A binder for this site on the SseB protein N-terminal domain-containing protein of Saccharopolyspora phatthalungensis has to satisfy mixed chemistry. Nonpolar strand residues lie beside a glycine-rich loop with exposed backbone, and flexible arginines border the area. The binder here is a nanobody, numbered sequentially along its chain, as is the target. All structures and binding effects described are computed, and none has been measured in a laboratory.

Target sequence: MDMAEESRIVSAASRLRGGQARLSDVAEWFDRGYFYTKTPADAPRLFVADLGMRGRWACVFSSPQRLANAVGECDYIGMPGADFLELTPGGVGLVFDPGEGYALALRADILAPAAATVRTRRKRHE

Starting nanobody: QVQLQESGGGLVQAGGSLRLSCTASGRIFDIIAMGWFRQAPGKEREFVATVNLFIPRTDYADSVKGRFTISRDNAKNTVYLQMNSLKPEDTAVYYCAAGLGGYTLPLEEADYWGQGTQVTVSS

Here is the predicted structure of the unmutated complex.
């Protein structure tokens, strides 16, 4: 386990939650991040919770341990944050480490432009 | 802002049951946990129960485990506290609380509070 990288992602989430975040900061957070999520046995896709008037949400975690603490031991997948953005369906928000005091909820209307920014960065890299 | 509206308090005999409700309105999408605290006269407000709104996690104070059950109804933006086997020491004002953190909503970390509903358990 890379504790330095995990700490940086958690620290960055705290700064985003403080209300100072710009779109570029959100995009960079995903670009630099590595996240874990519960996966269905038959396909790598996100489990999406429907919270009615609160919208639809998917959960991501900073580590397998935090995932297990939140939802029990289960099959999971880890991937770069850019890949999570591509897997996230339109209209679905993301909740980071929902079992922790520093939990961060990112609405879908923030994620869509962040995903576009990340895609632009990837095209330049190709 | 978030507004919390409690209901369901009242007078009940020891051994009886009550169900409290708390409905959230306003900018509710960022709330990660909701729960209940209570305050008896002359005592500090104490944690009772909390439920996470994104993951299947509930937490209870030891004094109410096995007797109280917290639950949620996402369609109504409402959490419930089912209180069974009530005792006179459960007499208190019960406050709904909500927060942006995902754990037991420590008193100083709850961001929103209801006005409270009185529960009185007679002998």

At the start, the binder's CDR1 hydrogen-bonds through its backbone to target Arg54, while CDR2 covers the nonpolar residues and, with CDR3, meets the target loop from Pro98 to Gly101. Each trial makes replacements in the incumbent, the leading design at that point, and is judged against it.

The first trial is Leu53Ala + Phe54Leu, in CDR2. Binder Leu53 grazes target Leu51 and Arg54, and Phe54 rests against target Leu51, Trp57 and Val95. Predicted binding is reduced. The model cannot place the variant reliably. Both side chains shrink, and losing the ring may leave the nonpolar patch poorly covered, but the two effects cannot be separated.

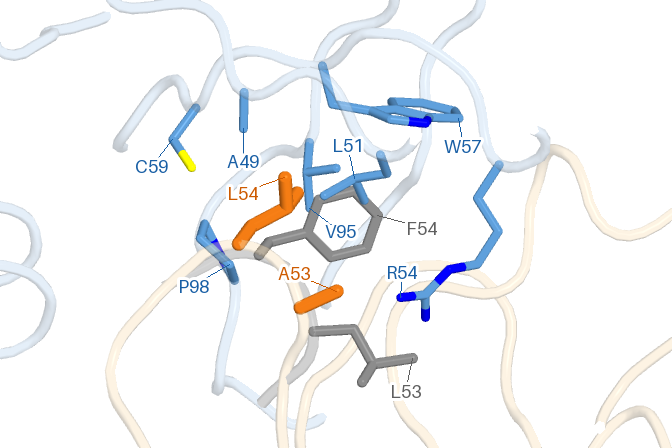
Leu53Ala + Phe54Leu near target Leu51, Trp57 and Val95, with old side chains gray, new ones orange and target residues blue. Dashes in these pictures mark polar contacts in a single prediction; the text follows the consensus of the predictions, so the two can differ.

Asn52Leu + Phe54Trp changes the same ring along with binder Asn52, which hydrogen-bonds to the backbone of target Pro98. By the model, this variant is far less likely to bind. No dependable pose emerges. Leucine cannot make that bond and tryptophan may be too bulky, so either could be responsible.

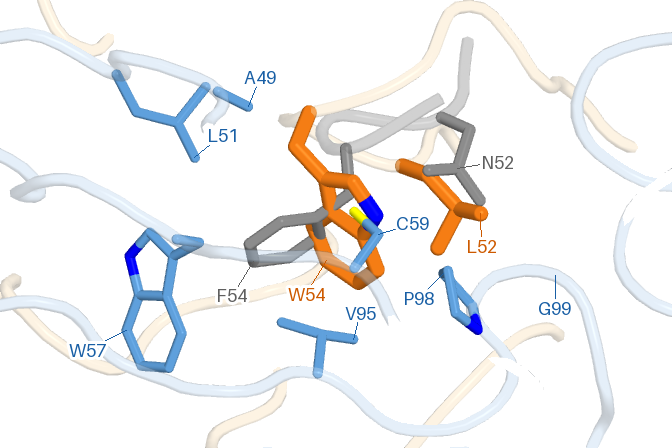
Asn52Leu + Phe54Trp near target Trp57, Val95 and Pro98.

In CDR3, Gly101Arg + Tyr103Arg replaces two residues at the edge of the interface. Binder Gly101 brushes target Arg17, Glu100 and Gly101, and Tyr103 brushes target Gly99 and Glu100. Predicted binding is essentially unchanged, and the incumbent stays. Both arginines lie against target Gly101, but binder Arg101 also approaches target Arg17, so repulsion may cancel the added contact.

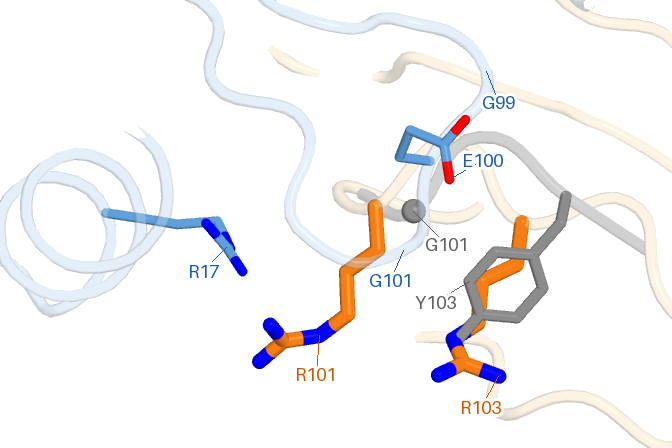
Gly101Arg + Tyr103Arg near target Arg17, Glu100 and Gly101.

Gly101Trp puts a large ring at that same lightly contacting binder position near target Arg17. The modelled interaction gets weaker. The variant has no reliable placement. Since arginine is accommodated here in the paired trial, the difficulty may be rigid bulk more than the loss of glycine.

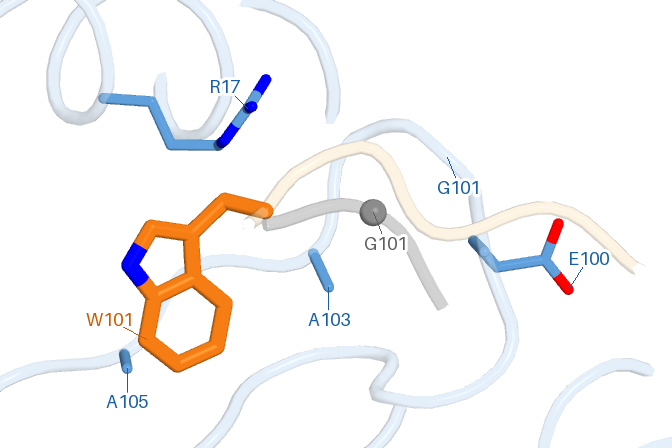
Gly101Trp near target Arg17, Glu100 and Gly101.

Leu53Met alters the CDR2 residue that skims target Leu51 and Arg54. The replacement is expected to make little difference and is not kept. Methionine skims the same residues, as might be expected of a similar nonpolar side chain. Elsewhere, binder Leu100 gains contact with target Arg17, without evident benefit.

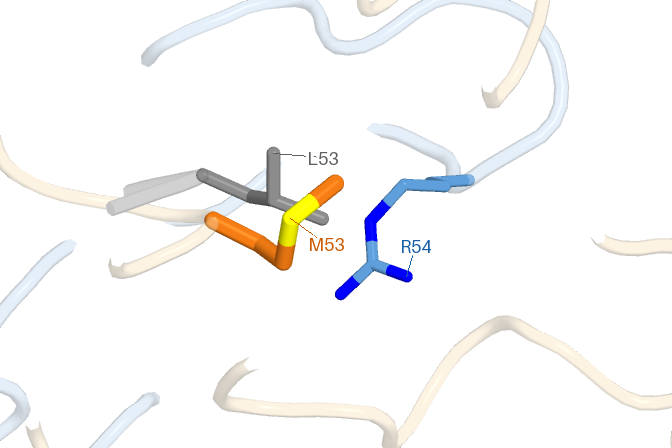
Leu53Met beside target Arg54.

Asp30Asn removes a charge from CDR1, where binder Asp30 has only glancing contact with target Arg54 and Ala105. Predicted binding stays about level, and the incumbent remains. Asparagine retains just the slight contact with Ala105, which suggests that the charge contributes little despite the nearby arginine.

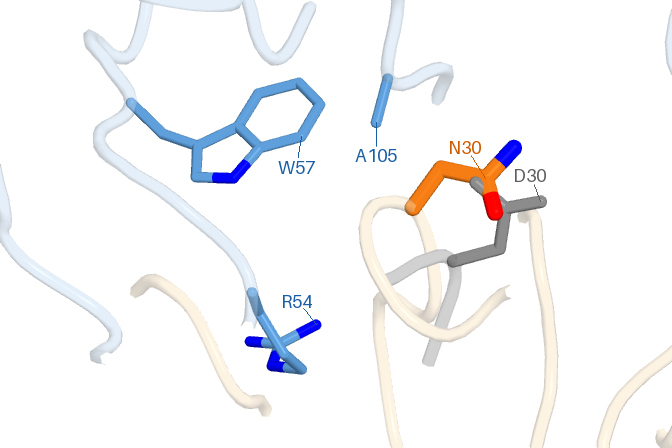
Asp30Asn near target Arg54 and Ala105.

Leu53Glu + Phe54Ile returns to the CDR2 pair, the leucine lightly touching target Leu51 and Arg54 and the ring lying on target Leu51, Trp57 and Val95. The modelled interaction gets much weaker. No trustworthy pose is found. A charge beside a nonpolar patch may be costly, and branched isoleucine may fit less well than a flat ring, though neither is tested alone.

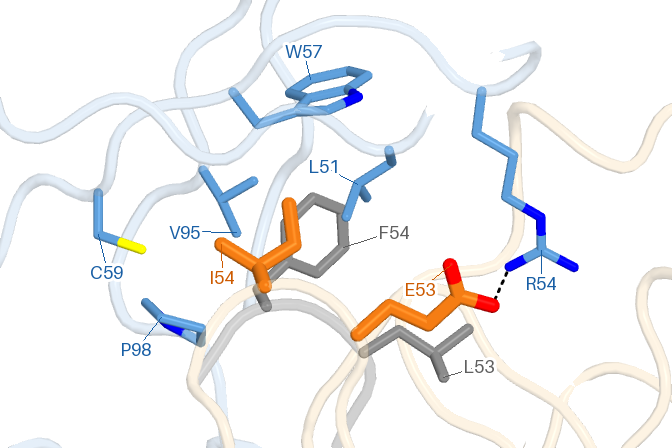
Leu53Glu + Phe54Ile near target Leu51, Arg54, Trp57 and Val95.

Ile32Leu swaps isomers at a CDR1 position that sits against target Ala103. This is expected to hurt greatly. The model no longer settles on a binding mode. Size and hydrophobicity are preserved, so the position of the branch probably matters, either for fit or for the shape of CDR1.

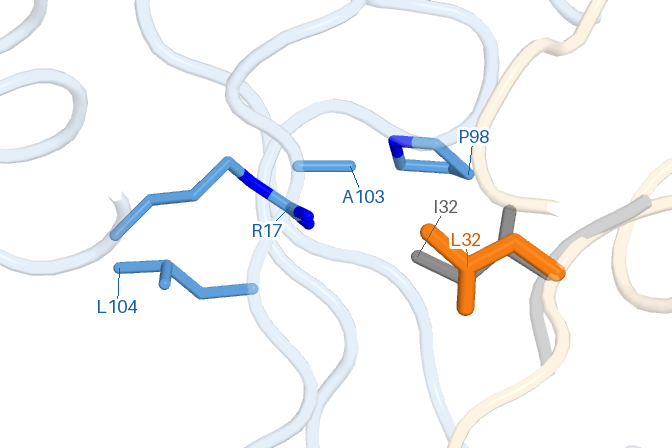
Ile32Leu near target Pro98, Ala103 and Leu104.

Leu105Tyr changes a CDR3 residue with no consistent target contact. Predicted binding is improved, and the variant becomes the incumbent. The tyrosine has no consistent contact either, so the interface does not explain the gain. It might help support the CDR3 conformation.

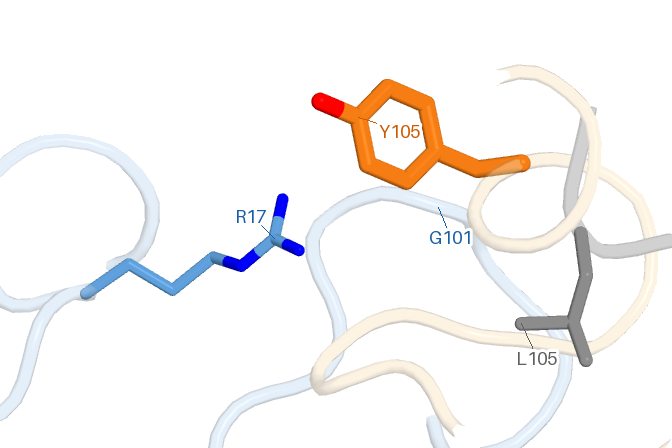
Leu105Tyr with target Arg17 and Gly101, the old binder laid onto the new pose.

Phe54Tyr + Tyr105Phe adds a hydroxyl to the binder ring on target Leu51, Trp57 and Val95, and removes one from the noncontacting CDR3 residue. The pair is expected to hurt. Tyr54 keeps those contacts and also touches and hydrogen-bonds to target Arg54, binder Phe29 reaches target Trp57, and Phe105 stays clear. The added contacts do not account for the decline. Burying one hydroxyl or losing the other could be the cost.

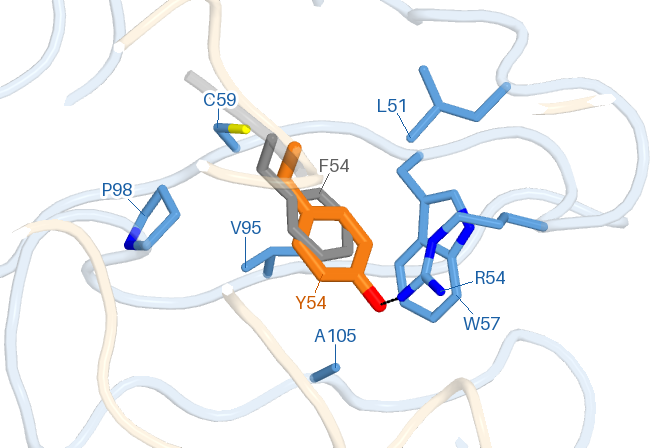
Phe54Tyr near target Leu51, Arg54, Trp57 and Val95.

Ile28Met + Ala33Val lies in CDR1. Binder Ile28 leans on target Arg54 and hydrogen-bonds to it through the backbone, while Ala33 has no regular target contact. The model finds this variant more likely to bind, and it takes over as incumbent, with Tyr105 retained. Met28 keeps the backbone bond but loses the packing, and Val33 stays off the target. Better internal support for the loop is conceivable, but neither replacement can be credited individually.

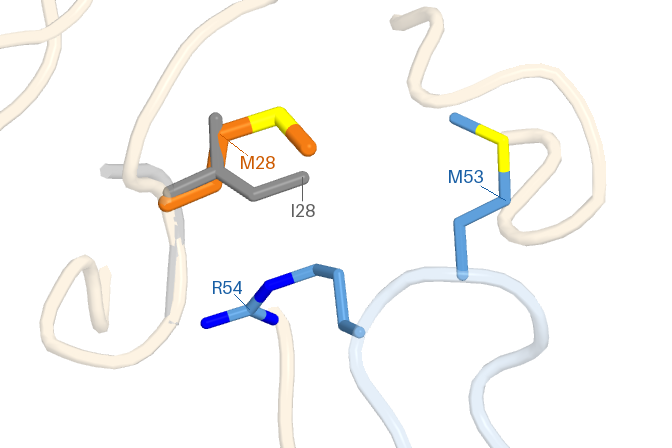
Ile28Met beside target Met53 and Arg54.

Pro106Arg replaces another CDR3 residue that makes no lasting contact with the target. The modelled interaction gets stronger, and Arg106 joins Met28, Val33 and Tyr105 in the incumbent. The arginine itself remains away from the target, but binder Ile32 now meets target Val95 and framework Asn77 meets target Arg54. Removing proline's backbone constraint may let the nanobody seat a little differently.

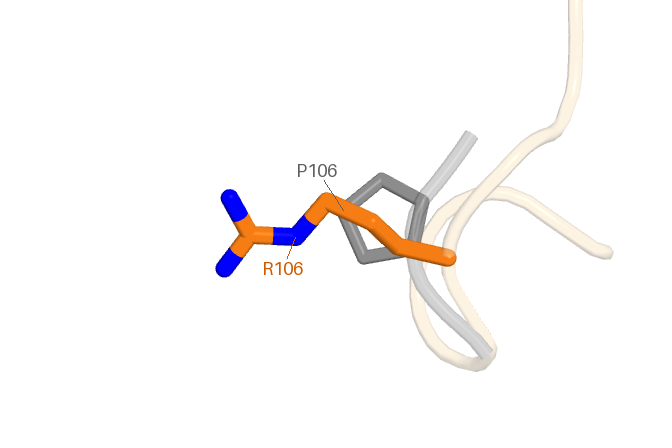
Pro106Arg, with no target residue close enough to be drawn.

Asp30His revisits the binder aspartate that grazes target Arg54 and Ala105. Predicted binding is reduced. Histidine grazes the same residues, but binder Phe29 loses contact with target Arg107 and Asn77 with target Arg54. Binder Arg27 also leaves its like-charge approach to Arg107. Given the neutral result with asparagine, the larger ring disturbing CDR1 is a likelier cause than the lost charge.

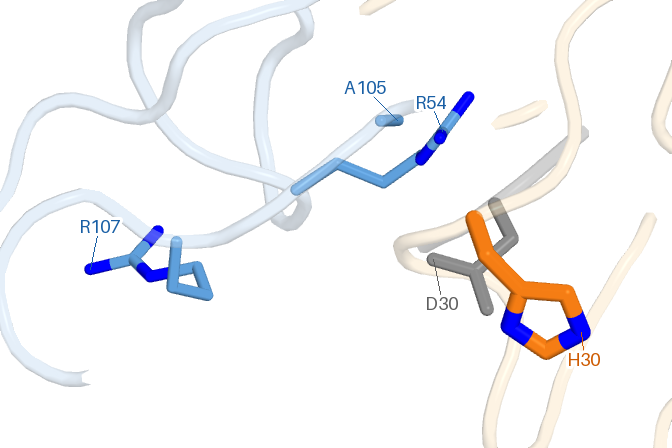
Asp30His near target Arg54, Ala105 and Arg107.

Gly102Pro affects the CDR3 residue whose backbone hydrogen-bonds to that of target Glu100. The variant is much less likely to bind, by the model. Proline touches target Gly99, Glu100 and Gly101, but the bond disappears. Binder Ile32 also loses target Val95 and Pro98, and Tyr103 loses Glu100. Proline has no amide hydrogen and restricts the backbone, which probably spoils the pairing of the two loops.

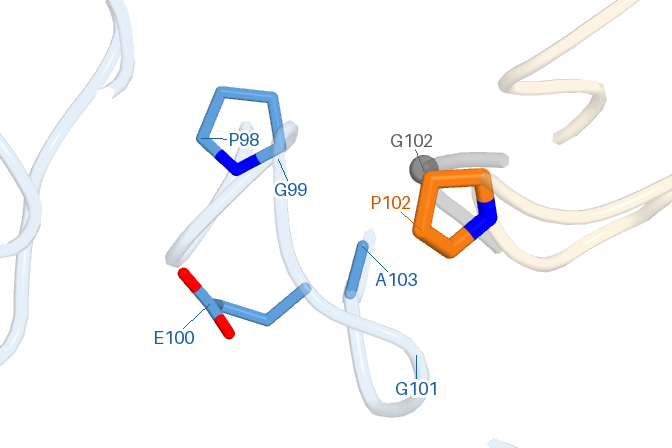
Gly102Pro against target Gly99, Glu100 and Gly101.

Phe54Asn + Gly102Lys changes that same bonding glycine and the CDR2 ring, which in the incumbent contacts target Leu51, Arg54, Trp57, Cys59 and Val95. Predicted binding is sharply reduced. The variant's placement is uncertain. Small, polar asparagine seems ill suited to the patch, and lysine may crowd the target loop, but their shares are unknown.

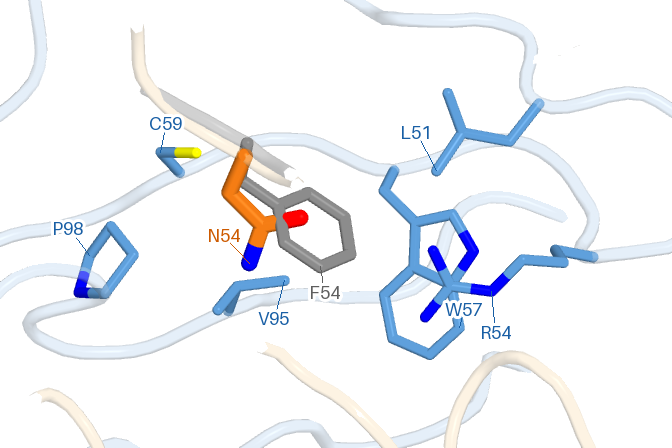
Phe54Asn near target Leu51, Trp57, Cys59 and Val95, the variant laid onto the earlier design's pose.

Asn52Asp turns the binder amide bonded to the backbone of target Pro98 into a carboxylate. The modelled interaction becomes far weaker. Aspartate only brushes target Pro98 and Gly99, binder Ile32 loses Pro98, and Tyr103 loses target Glu100 and Gly101. Proline's backbone offers only a carbonyl acceptor, so the likely problem is that charged aspartate, despite its similar shape, has no hydrogen to donate.

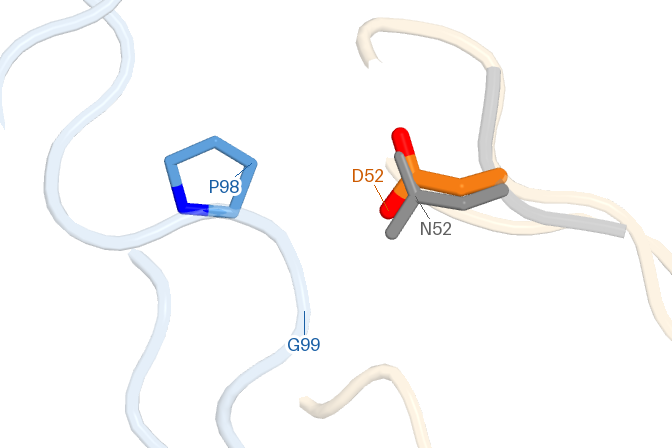
Asn52Asp beside target Pro98 and Gly99.

Tyr103Leu removes the CDR3 ring that now lies along target Glu100 and Gly101. By the model, binding becomes less likely. Leucine makes no sustained contact, and the backbone bond from binder Gly102 to target Glu100 is lost. Tyrosine may hold the loops together through its reach and flat surface, features shared by the arginine tolerated earlier in a pair.

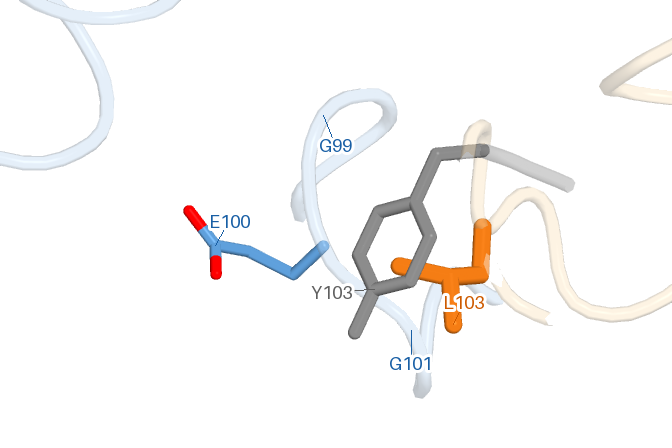
Tyr103Leu near target Gly99, Glu100 and Gly101.

Asn52Met places a flexible nonpolar side chain where the binder hydrogen-bonds to target Pro98. This is expected to hurt severely. The model yields no credible pose. Like leucine and aspartate, methionine cannot donate the bond, which supports a need for a donor here.

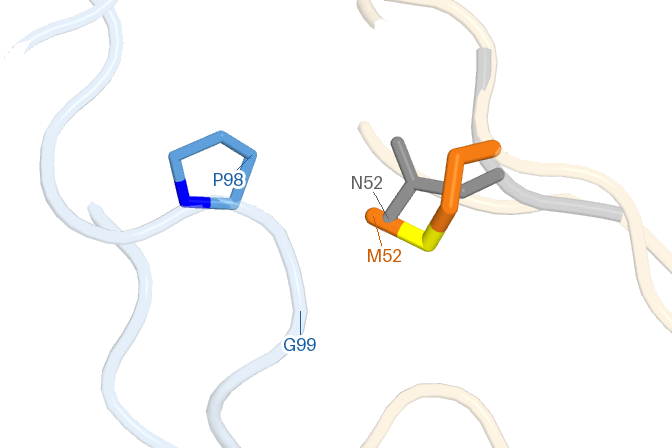
Asn52Met beside target Pro98 and Gly99.

The best design overall carries Ile28Met + Ala33Val + Leu105Tyr + Pro106Arg. Its predicted binding is greatly improved over the start, although the modelled interface is only moderately confident.

Final nanobody: QVQLQESGGGLVQAGGSLRLSCTASGRMFDIIVMGWFRQAPGKEREFVATVNLFIPRTDYADSVKGRFTISRDNAKNTVYLQMNSLKPEDTAVYYCAAGLGGYTYRLEEADYWGQGTQVTVSS

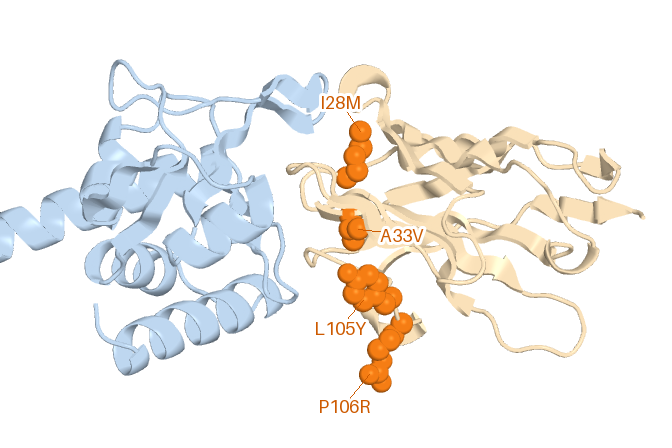
The whole final complex, with the target pale blue, the binder pale orange and side chains that differ from the start as orange spheres.

The predictions favor a binder that covers the target's nonpolar patch and satisfies the neighboring loop backbone. Phenylalanine at binder position 54 suits target Leu51, Trp57, Cys59 and Val95, though every alternative is tested with a second replacement. Position 52 appears to need a compact donor, asparagine, for target Pro98, and position 32 prefers isoleucine against target Val95, Pro98 and Ala103. Glycine at 102 pairs with the backbone of target Glu100, apparently supported by a long, flat side chain at 103. The backbones of binder Met28, Phe29 and Ile31 hold target Arg54, while binder Ile55 and Arg57, both untested, meet target Pro98 and Gly99 respectively.

The model disfavors aspartate or nonpolar residues at binder position 52, leucine at 32 or 103, proline at 102, and the rings tried at 30 and 101. Its gains come largely from positions outside direct contact, so it favors preserving the contacting side chains and varying the loop residues around them.